The target is a thiamine pyrophosphate enzyme TPP-binding domain-containing protein from an Actinomycetes bacterium, possibly a single domain of it.

Target sequence: MSWLTLWREADALATDAIRTSLESIEVLSDPRIARDVVATLPPATALLVASSMPVRDIESFAPARSDISIIANRGVNGIDGFVSTAIGYAIGSQLPTVALVGDLCFLHDTNALLGAAQREVDLVIVIVDNRGGAIFSFLPQAQIPESFETLFGTPHSVDIALLCAAHGVTVTEVWLPDEVAPTLAGAITAGGLQVVLLRTDRDTNVTHHRAAWSAVSAALSKGMR

Our starting binder is a 63-residue minibinder: MTKEEVKELFEDFGDDEEEVFAKYAKYFDDEEDLRMFRNLFYLFKNNPKLLDEFLDLISAKSS

In silico complex, binder last:
Amino acid sequence: MSWLTLWREADALATDAIRTSLESIEVLSDPRIARDVVATLPPATALLVASSMPVRDIESFAPARSDISIIANRGVNGIDGFVSTAIGYAIGSQLPTVALVGDLCFLHDTNALLGAAQREVDLVIVIVDNRGGAIFSFLPQAQIPESFETLFGTPHSVDIALLCAAHGVTVTEVWLPDEVAPTLAGAITAGGLQVVLLRTDRDTNVTHHRAAWSAVSAALSKGMR
Amino acid sequence: MTKEEVKELFEDFGDDEEEVFAKYAKYFDDEEDLRMFRNLFYLFKNNPKLLDEFLDLISAKSS
Repeated sequence: MSWLTLWREADALATDAIRTSLESIEVLSDPRIARDVVATLPPATALLVASSMPVRDIESFAPARSDISIIANRGVNGIDGFVSTAIGYAIGSQLPTVALVGDLCFLHDTNALLGAAQREVDLVIVIVDNRGGAIFSFLPQAQIPESFETLFGTPHSVDIALLCAAHGVTVTEVWLPDEVAPTLAGAITAGGLQVVLLRTDRDTNVTHHRAAWSAVSAALSKGMR
Repeated sequence: MTKEEVKELFEDFGDDEEEVFAKYAKYFDDEEDLRMFRNLFYLFKNNPKLLDEFLDLISAKSS
């Protein structure tokens, strides 16, 4: 059997295992959000991904697309903040632009919203709000003292929807996984500056990541007999 | 590609993944295979245990 045939079989098995795993998720979860956001984008859309968002989720779970531009903010020139960068990009490129950002990264640069609703900006900001630093949730929490959440998981009580509304920015809250794609598509079509707010749970995200990888491992072991 | 070439491919990470894709594109037949290559590359990059399992599975089939 050729090596290329083995690779095609592995890809088919992994892709199907990932799809099945993600479709079984009944709550908002980072892996499925990454898949659905990328899959929903119209051609020629630019997707800006904040460095605080796990680019790995897009790499691992989203379909490969050559008809969109994905731009990861790797923290270069952190002075300007991510929201300001996304607004500038949307204005400069004149392409439909979507920004995918975590709650803390968004909150770091909320001043960018000042006056933004009155500008000619076609931008949808998708905020994934897990109530603090999701990247640290992949550490073994049972081995970490309770003070870890205070130091590295940065809980907040800020009502992001109310904050955006105070700036005159339209906010649509999404509660279910099946609502992500149609809400994002509608926001893109409506134009202007839009916020789509997604709430996730840190521990559930870790569980769903691990389940997806376990499903892939099982599919490869069984399917490549 | 040989098992050794596959191992080298996944050790040939740099900060410029597009250079890796360009370097190894010659091993793949068409755009669909290249899409597959990108999918598996990121899958194994982000999950080294899965890479080890894959390498073991393909070694068993080549004997």

The site spans the target's first helix (W3 to I18), a helix and loop running from R56 to S66, and the C-terminal stretch from W213 to R225. All structures and outcomes here are computed, and none is measured. Each candidate is compared with the reference, the best design so far.

What happens with N39Q and N47Q, in the binder's third helix and the loop after it? The candidate ranks far lower. Both amides grow longer, yet position 39 still only grazes the target, and 47 stays against target W213. Elsewhere, binder F28 loses target W7, and binder K45 loses its salt bridge to target E59. The extra length may unsettle the fit, though neither substitution can be singled out.

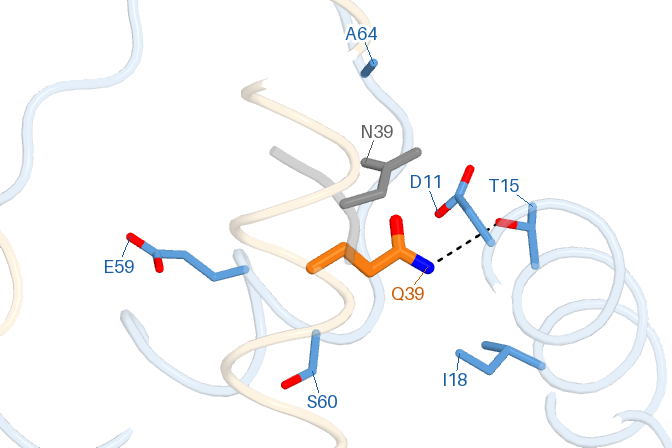
N39Q near target D11, T15, E59 and A64, with the old side chain gray, the new one orange and target residues blue. These views use one predicted model apiece and draw its polar contacts as dashes; the text follows the consensus of the predictions, so the two can differ.

How about E17P in the second helix, with F28L in a loop? The predicted effect is negative. Proline removes a like-charge approach to target E59, but can strain a helix. Leucine only brushes target W3 and L4, whereas phenylalanine lies against both and reaches W7. Either cost could outweigh the charge relief.

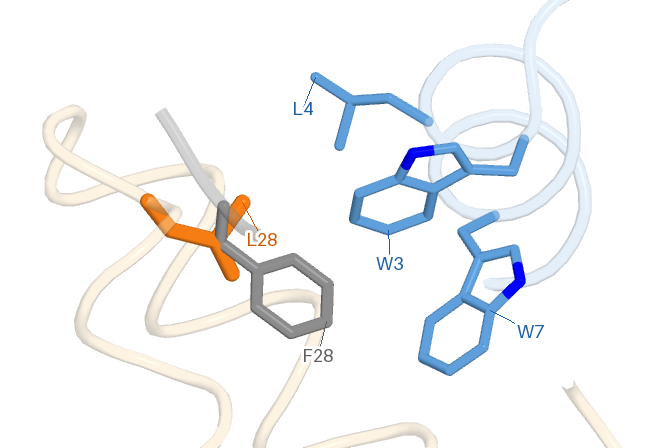
F28L with target W3, L4 and W7.

What does D33V do by itself in the third helix? It ranks far lower. Valine keeps the contact with target L4 but cannot replace the aspartate's salt bridge to target R8. Binder F28 also loses target W3, L4 and W7, suggesting that the aspartate helps seat this whole corner.

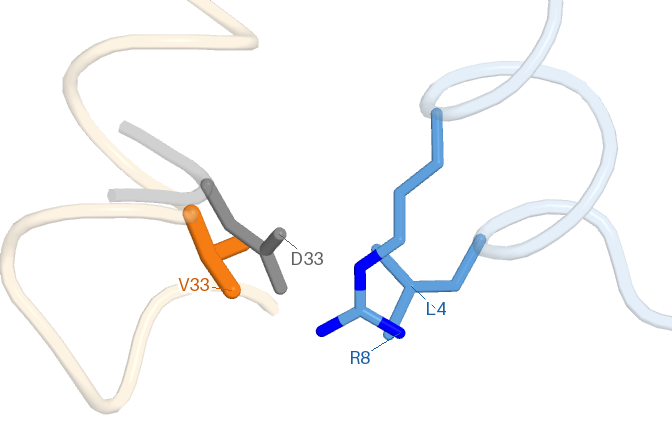
D33V with target L4 and R8.

Where do M36S in the third helix and L50I in the fourth leave us? The pair ranks lower. Serine hydrogen-bonds to target D11, and its backbone to target W7, but methionine's nonpolar contact with that tryptophan is gone. Isoleucine retains target W213 and V216 while losing S217. The new hydrogen bonds apparently do not repay the lost packing.

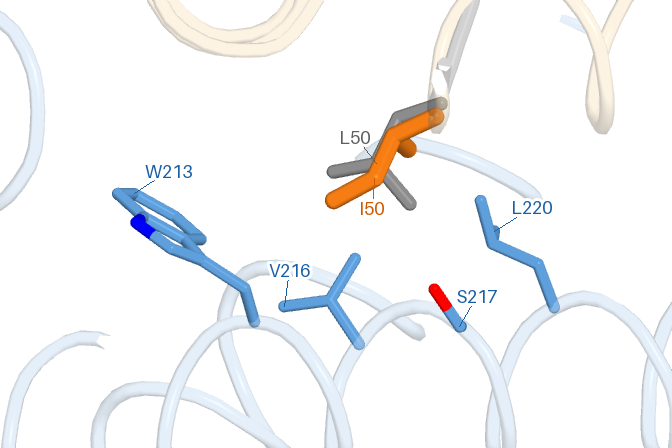
L50I with target W213, V216, S217 and L220.

What follows from L40E in the third helix, together with N47S? The predicted effect is strongly negative. Leucine fits against target W7, A10 and D11, while glutamate loses A10 and brings a negative charge close to D11. Serine at 47 still touches target W213, so repulsion and poorer packing at 40 are the likelier explanation.

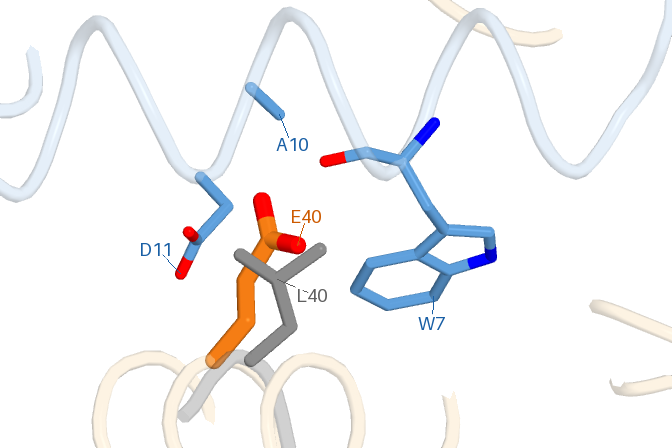
L40E with target W7, A10 and D11.

How do Y42L in the third helix and L57N in the fourth fare? They rank far lower. Leucine at 42 still meets target E59, though without an aromatic ring. Asparagine at 57 trades nonpolar contact with target L220 for a hydrogen bond to its backbone, plausibly a poor exchange, but both substitutions may contribute.

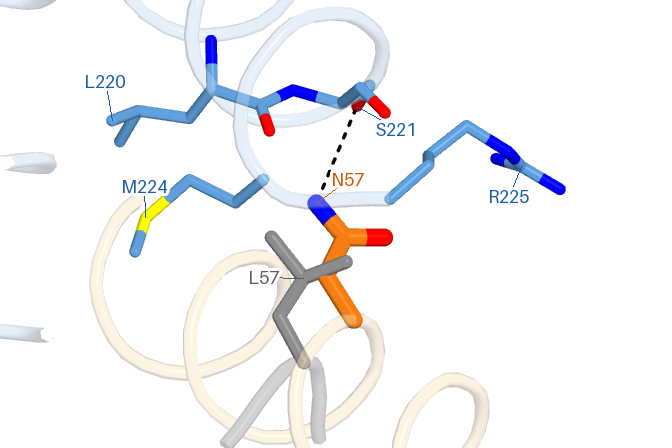
L57N with target L220, S221, M224 and R225.

And E53Q, alone in the fourth helix? This candidate ranks higher and becomes the reference. Glutamate hydrogen-bonds to target S217. Glutamine keeps that bond, rests against the serine, and adds bonds to its backbone and to target S221. An amide can donate as well as accept hydrogen bonds, which probably suits this uncharged, polar patch.

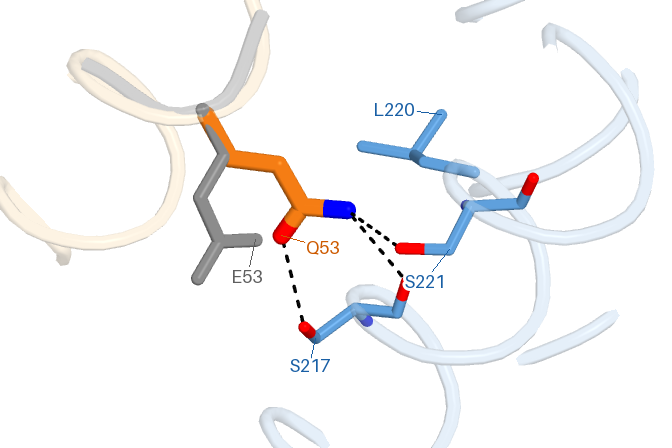
E53Q with target S217, L220 and S221.

What comes of M36A and Y42G, both in the third helix? The predicted effect is negative. Alanine keeps target D11 but loses methionine's reach to W7 and R8, and glycine makes only faint contact with target E59 and S60. Both remove packing surface, and glycine may also loosen the helix.

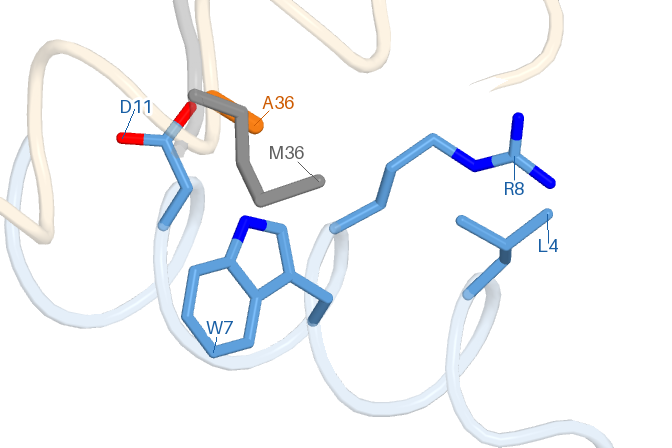
M36A with target L4, W7, R8 and D11.

Does F10L, in the first helix, change the ranking? It does, and the candidate ranks lower. Phenylalanine touches target W7, whereas leucine finds no lasting partner on the target. Binder F28 loses W7 too, so the ring may help organize the side chains around that tryptophan.

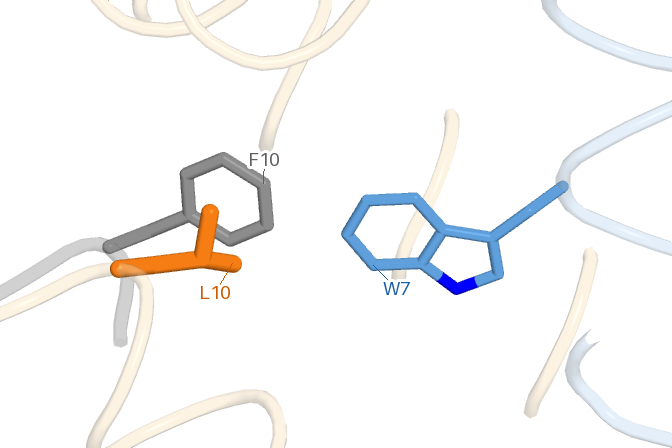
F10L with target W7.

What about L40Q with N46V, both in the third helix? Together they rank far lower. Glutamine at 40 brings no charge, but still loses target A10. Valine at 46 touches target W213, giving up asparagine's contact with R56 and its hydrogen bonds to E59 and S60. Each position seems to receive the opposite polarity to the one it suits.

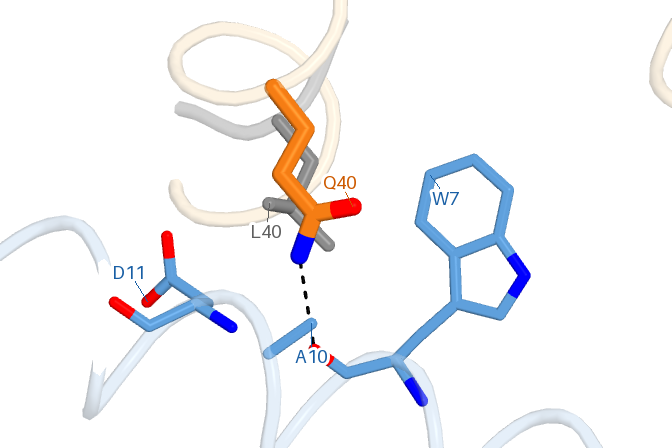
L40Q with target W7, A10 and D11.

How does Y42K do alone? Its predicted effect is strongly negative. Lysine lies against target E59 as tyrosine does, but no salt bridge appears. Meanwhile, binder N46 loses its hydrogen bond to target S60, and binder F28 loses target W7. Since leucine and glycine here also appear in lower-ranking candidates, the ring may supply a shape the others lack.

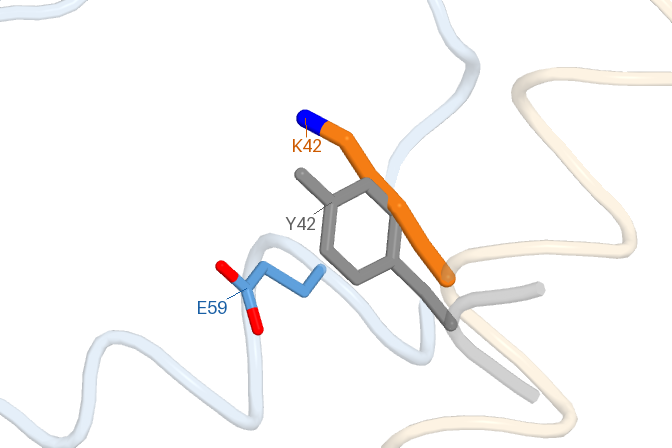
Y42K with target E59.

What happens when N39K accompanies N46Q? The candidate ranks lower. Lysine turns a marginal position into a salt bridge with target D11, a hydrogen bond to T15 and a contact with S60. Glutamine at 46, like valine, touches target W213 and loses R56, E59 and S60. Asparagine's short reach may matter more than the new bridge.

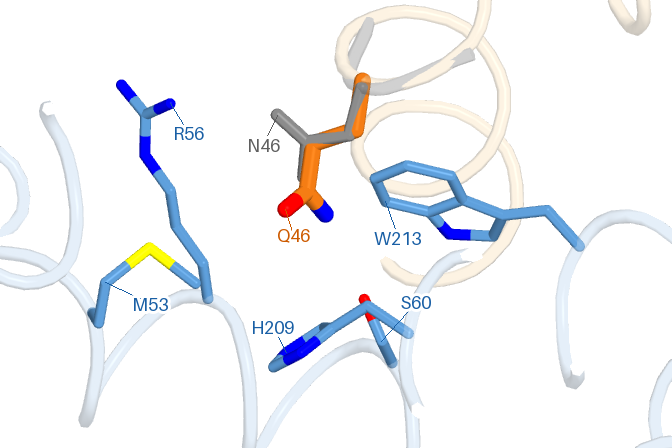
N46Q with target R56, S60 and W213, the old binder laid onto the new pose.

Where does R35L in the third helix, with L57I in the fourth, come out? It ranks higher, and both substitutions join E53Q in the reference. Arginine at 35 touches target A64, while leucine extends along A64, R65 and S66. Binder E31 and N39 gain hydrogen bonds to target S66 and the A64 backbone, respectively. Isoleucine at 57 preserves contact with target L220 and M224. A closer fit to the loop is plausible, but the credit cannot be divided.

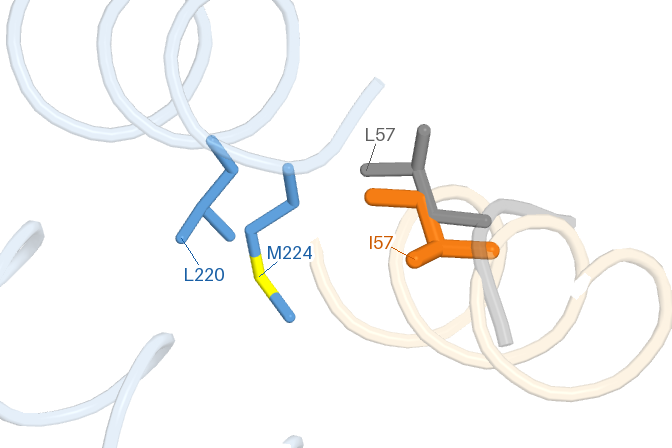
L57I with target L220 and M224.

What does M36A do on its own in this reference? It ranks far lower. Alanine keeps target D11, but methionine's packing against target W7 gives way to a backbone hydrogen bond. Binder V6 and F28 also lose W7, and binder D29 loses its salt bridge to target R8. The long side chain appears to support its neighbours' contacts as well as its own.

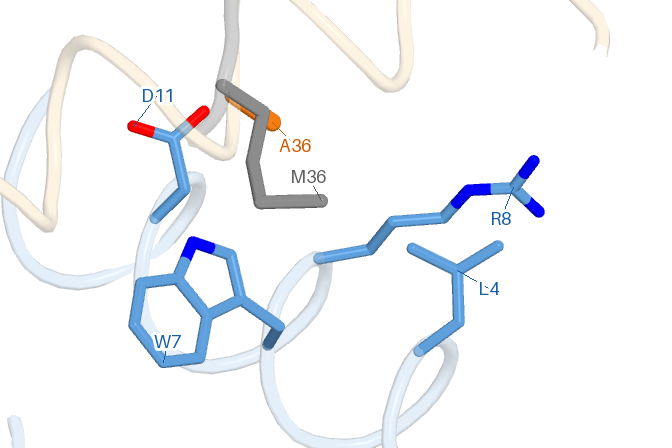
M36A with target L4, W7, R8 and D11.

How do L40F and the fourth-helix substitution F54Y compare? The predicted effect is strongly negative. Both keep their partners: target W7, A10 and D11 for position 40, and W7 and A10 for 54. Binder V6, E31 and N39 lose links to target W7, S66 and D11, respectively. The direct contacts do not explain the drop, though added bulk or a buried hydroxyl might.

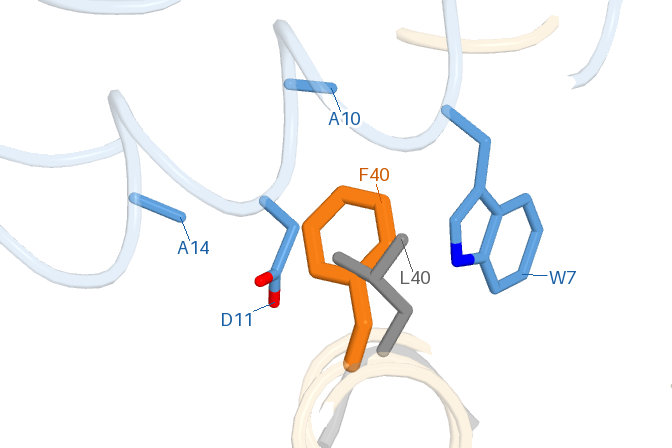
L40F with target W7, A10, D11 and A14.

What of D30T in a loop and S62M near the binder's C-terminus? The ranking is essentially unchanged, and neither is kept. Position 30 has no persistent target contact either way. Methionine at 62 newly reaches target W3 and L6, so extra contact at the rim need not bring a predicted gain.

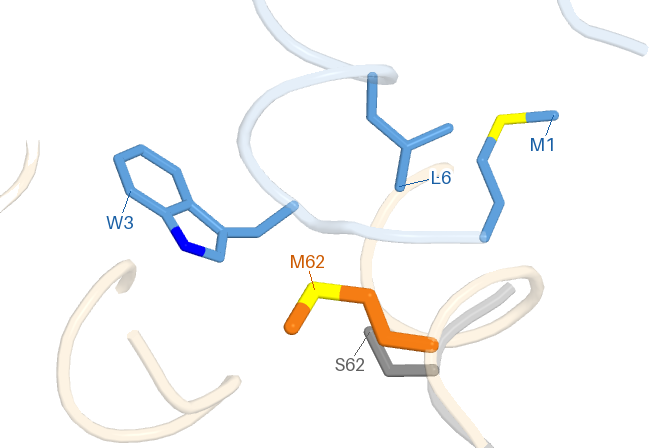
S62M with target M1, W3 and L6.

And F28L combined with M36V? This candidate ranks lower. Leucine at 28 keeps target W3 but loses L4 and W7, and binder Y27 loses W3. Valine at 36 retains target W7 and D11. Thinner coverage of the target's first helix is a plausible cause, though valine's shorter, branched shape may also count.

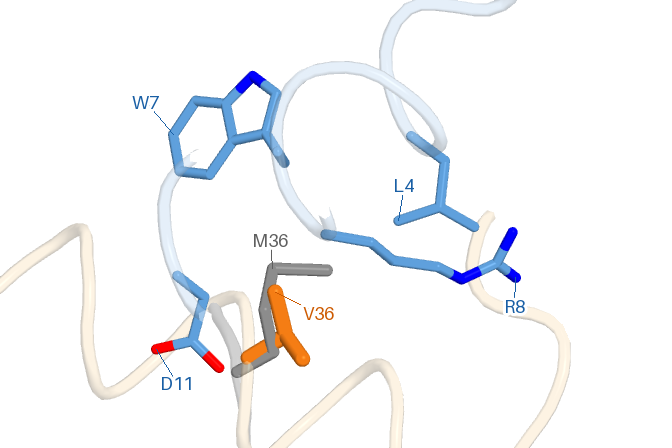
M36V with target L4, W7, R8 and D11.

The best design overall carries R35L, E53Q and L57I. It ranks higher than the start, and its interface is predicted with confidence.

Final sequence: MTKEEVKELFEDFGDDEEEVFAKYAKYFDDEEDLLMFRNLFYLFKNNPKLLDQFLDIISAKSS

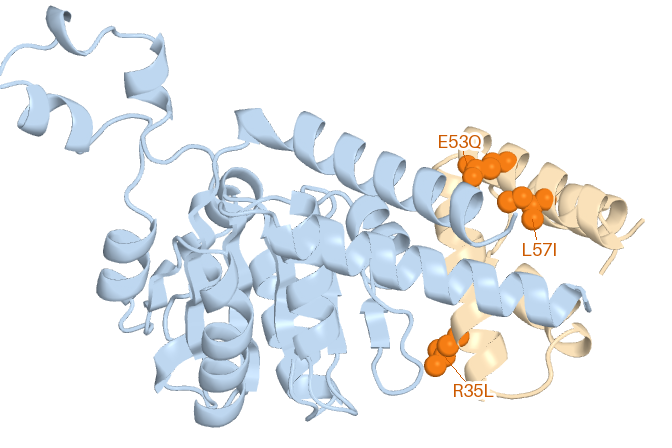
The final complex, with the target pale blue, the binder pale orange and the side chains that differ from the start as orange spheres.

So what does this target want from a binder? The predictions favor a close nonpolar fit around target W7, with phenylalanine at binder positions 10, 28 and 54, methionine at 36 and leucine at 40. Beside that cluster, they favor aspartate at 33 for target R8. Near target E59 and S60, they favor tyrosine at 42 and the short amide of asparagine at 46.

Along the target's C-terminal helix, the favored pattern is leucine at 50, glutamine at 53 for target S217 and S221, and a nonpolar side chain at 57. Leucine at 35, against the target's A64 to S66 loop, is favored in combination with isoleucine at 57.

The predictions discourage shrinking the side chains around target W7, putting charge, polarity or extra bulk at binder position 40, and trading nonpolar packing for a hydrogen bond. The single substitutions at 10, 33, 36, 42 and 53 give the firmest lessons, while the rest depend on pairs.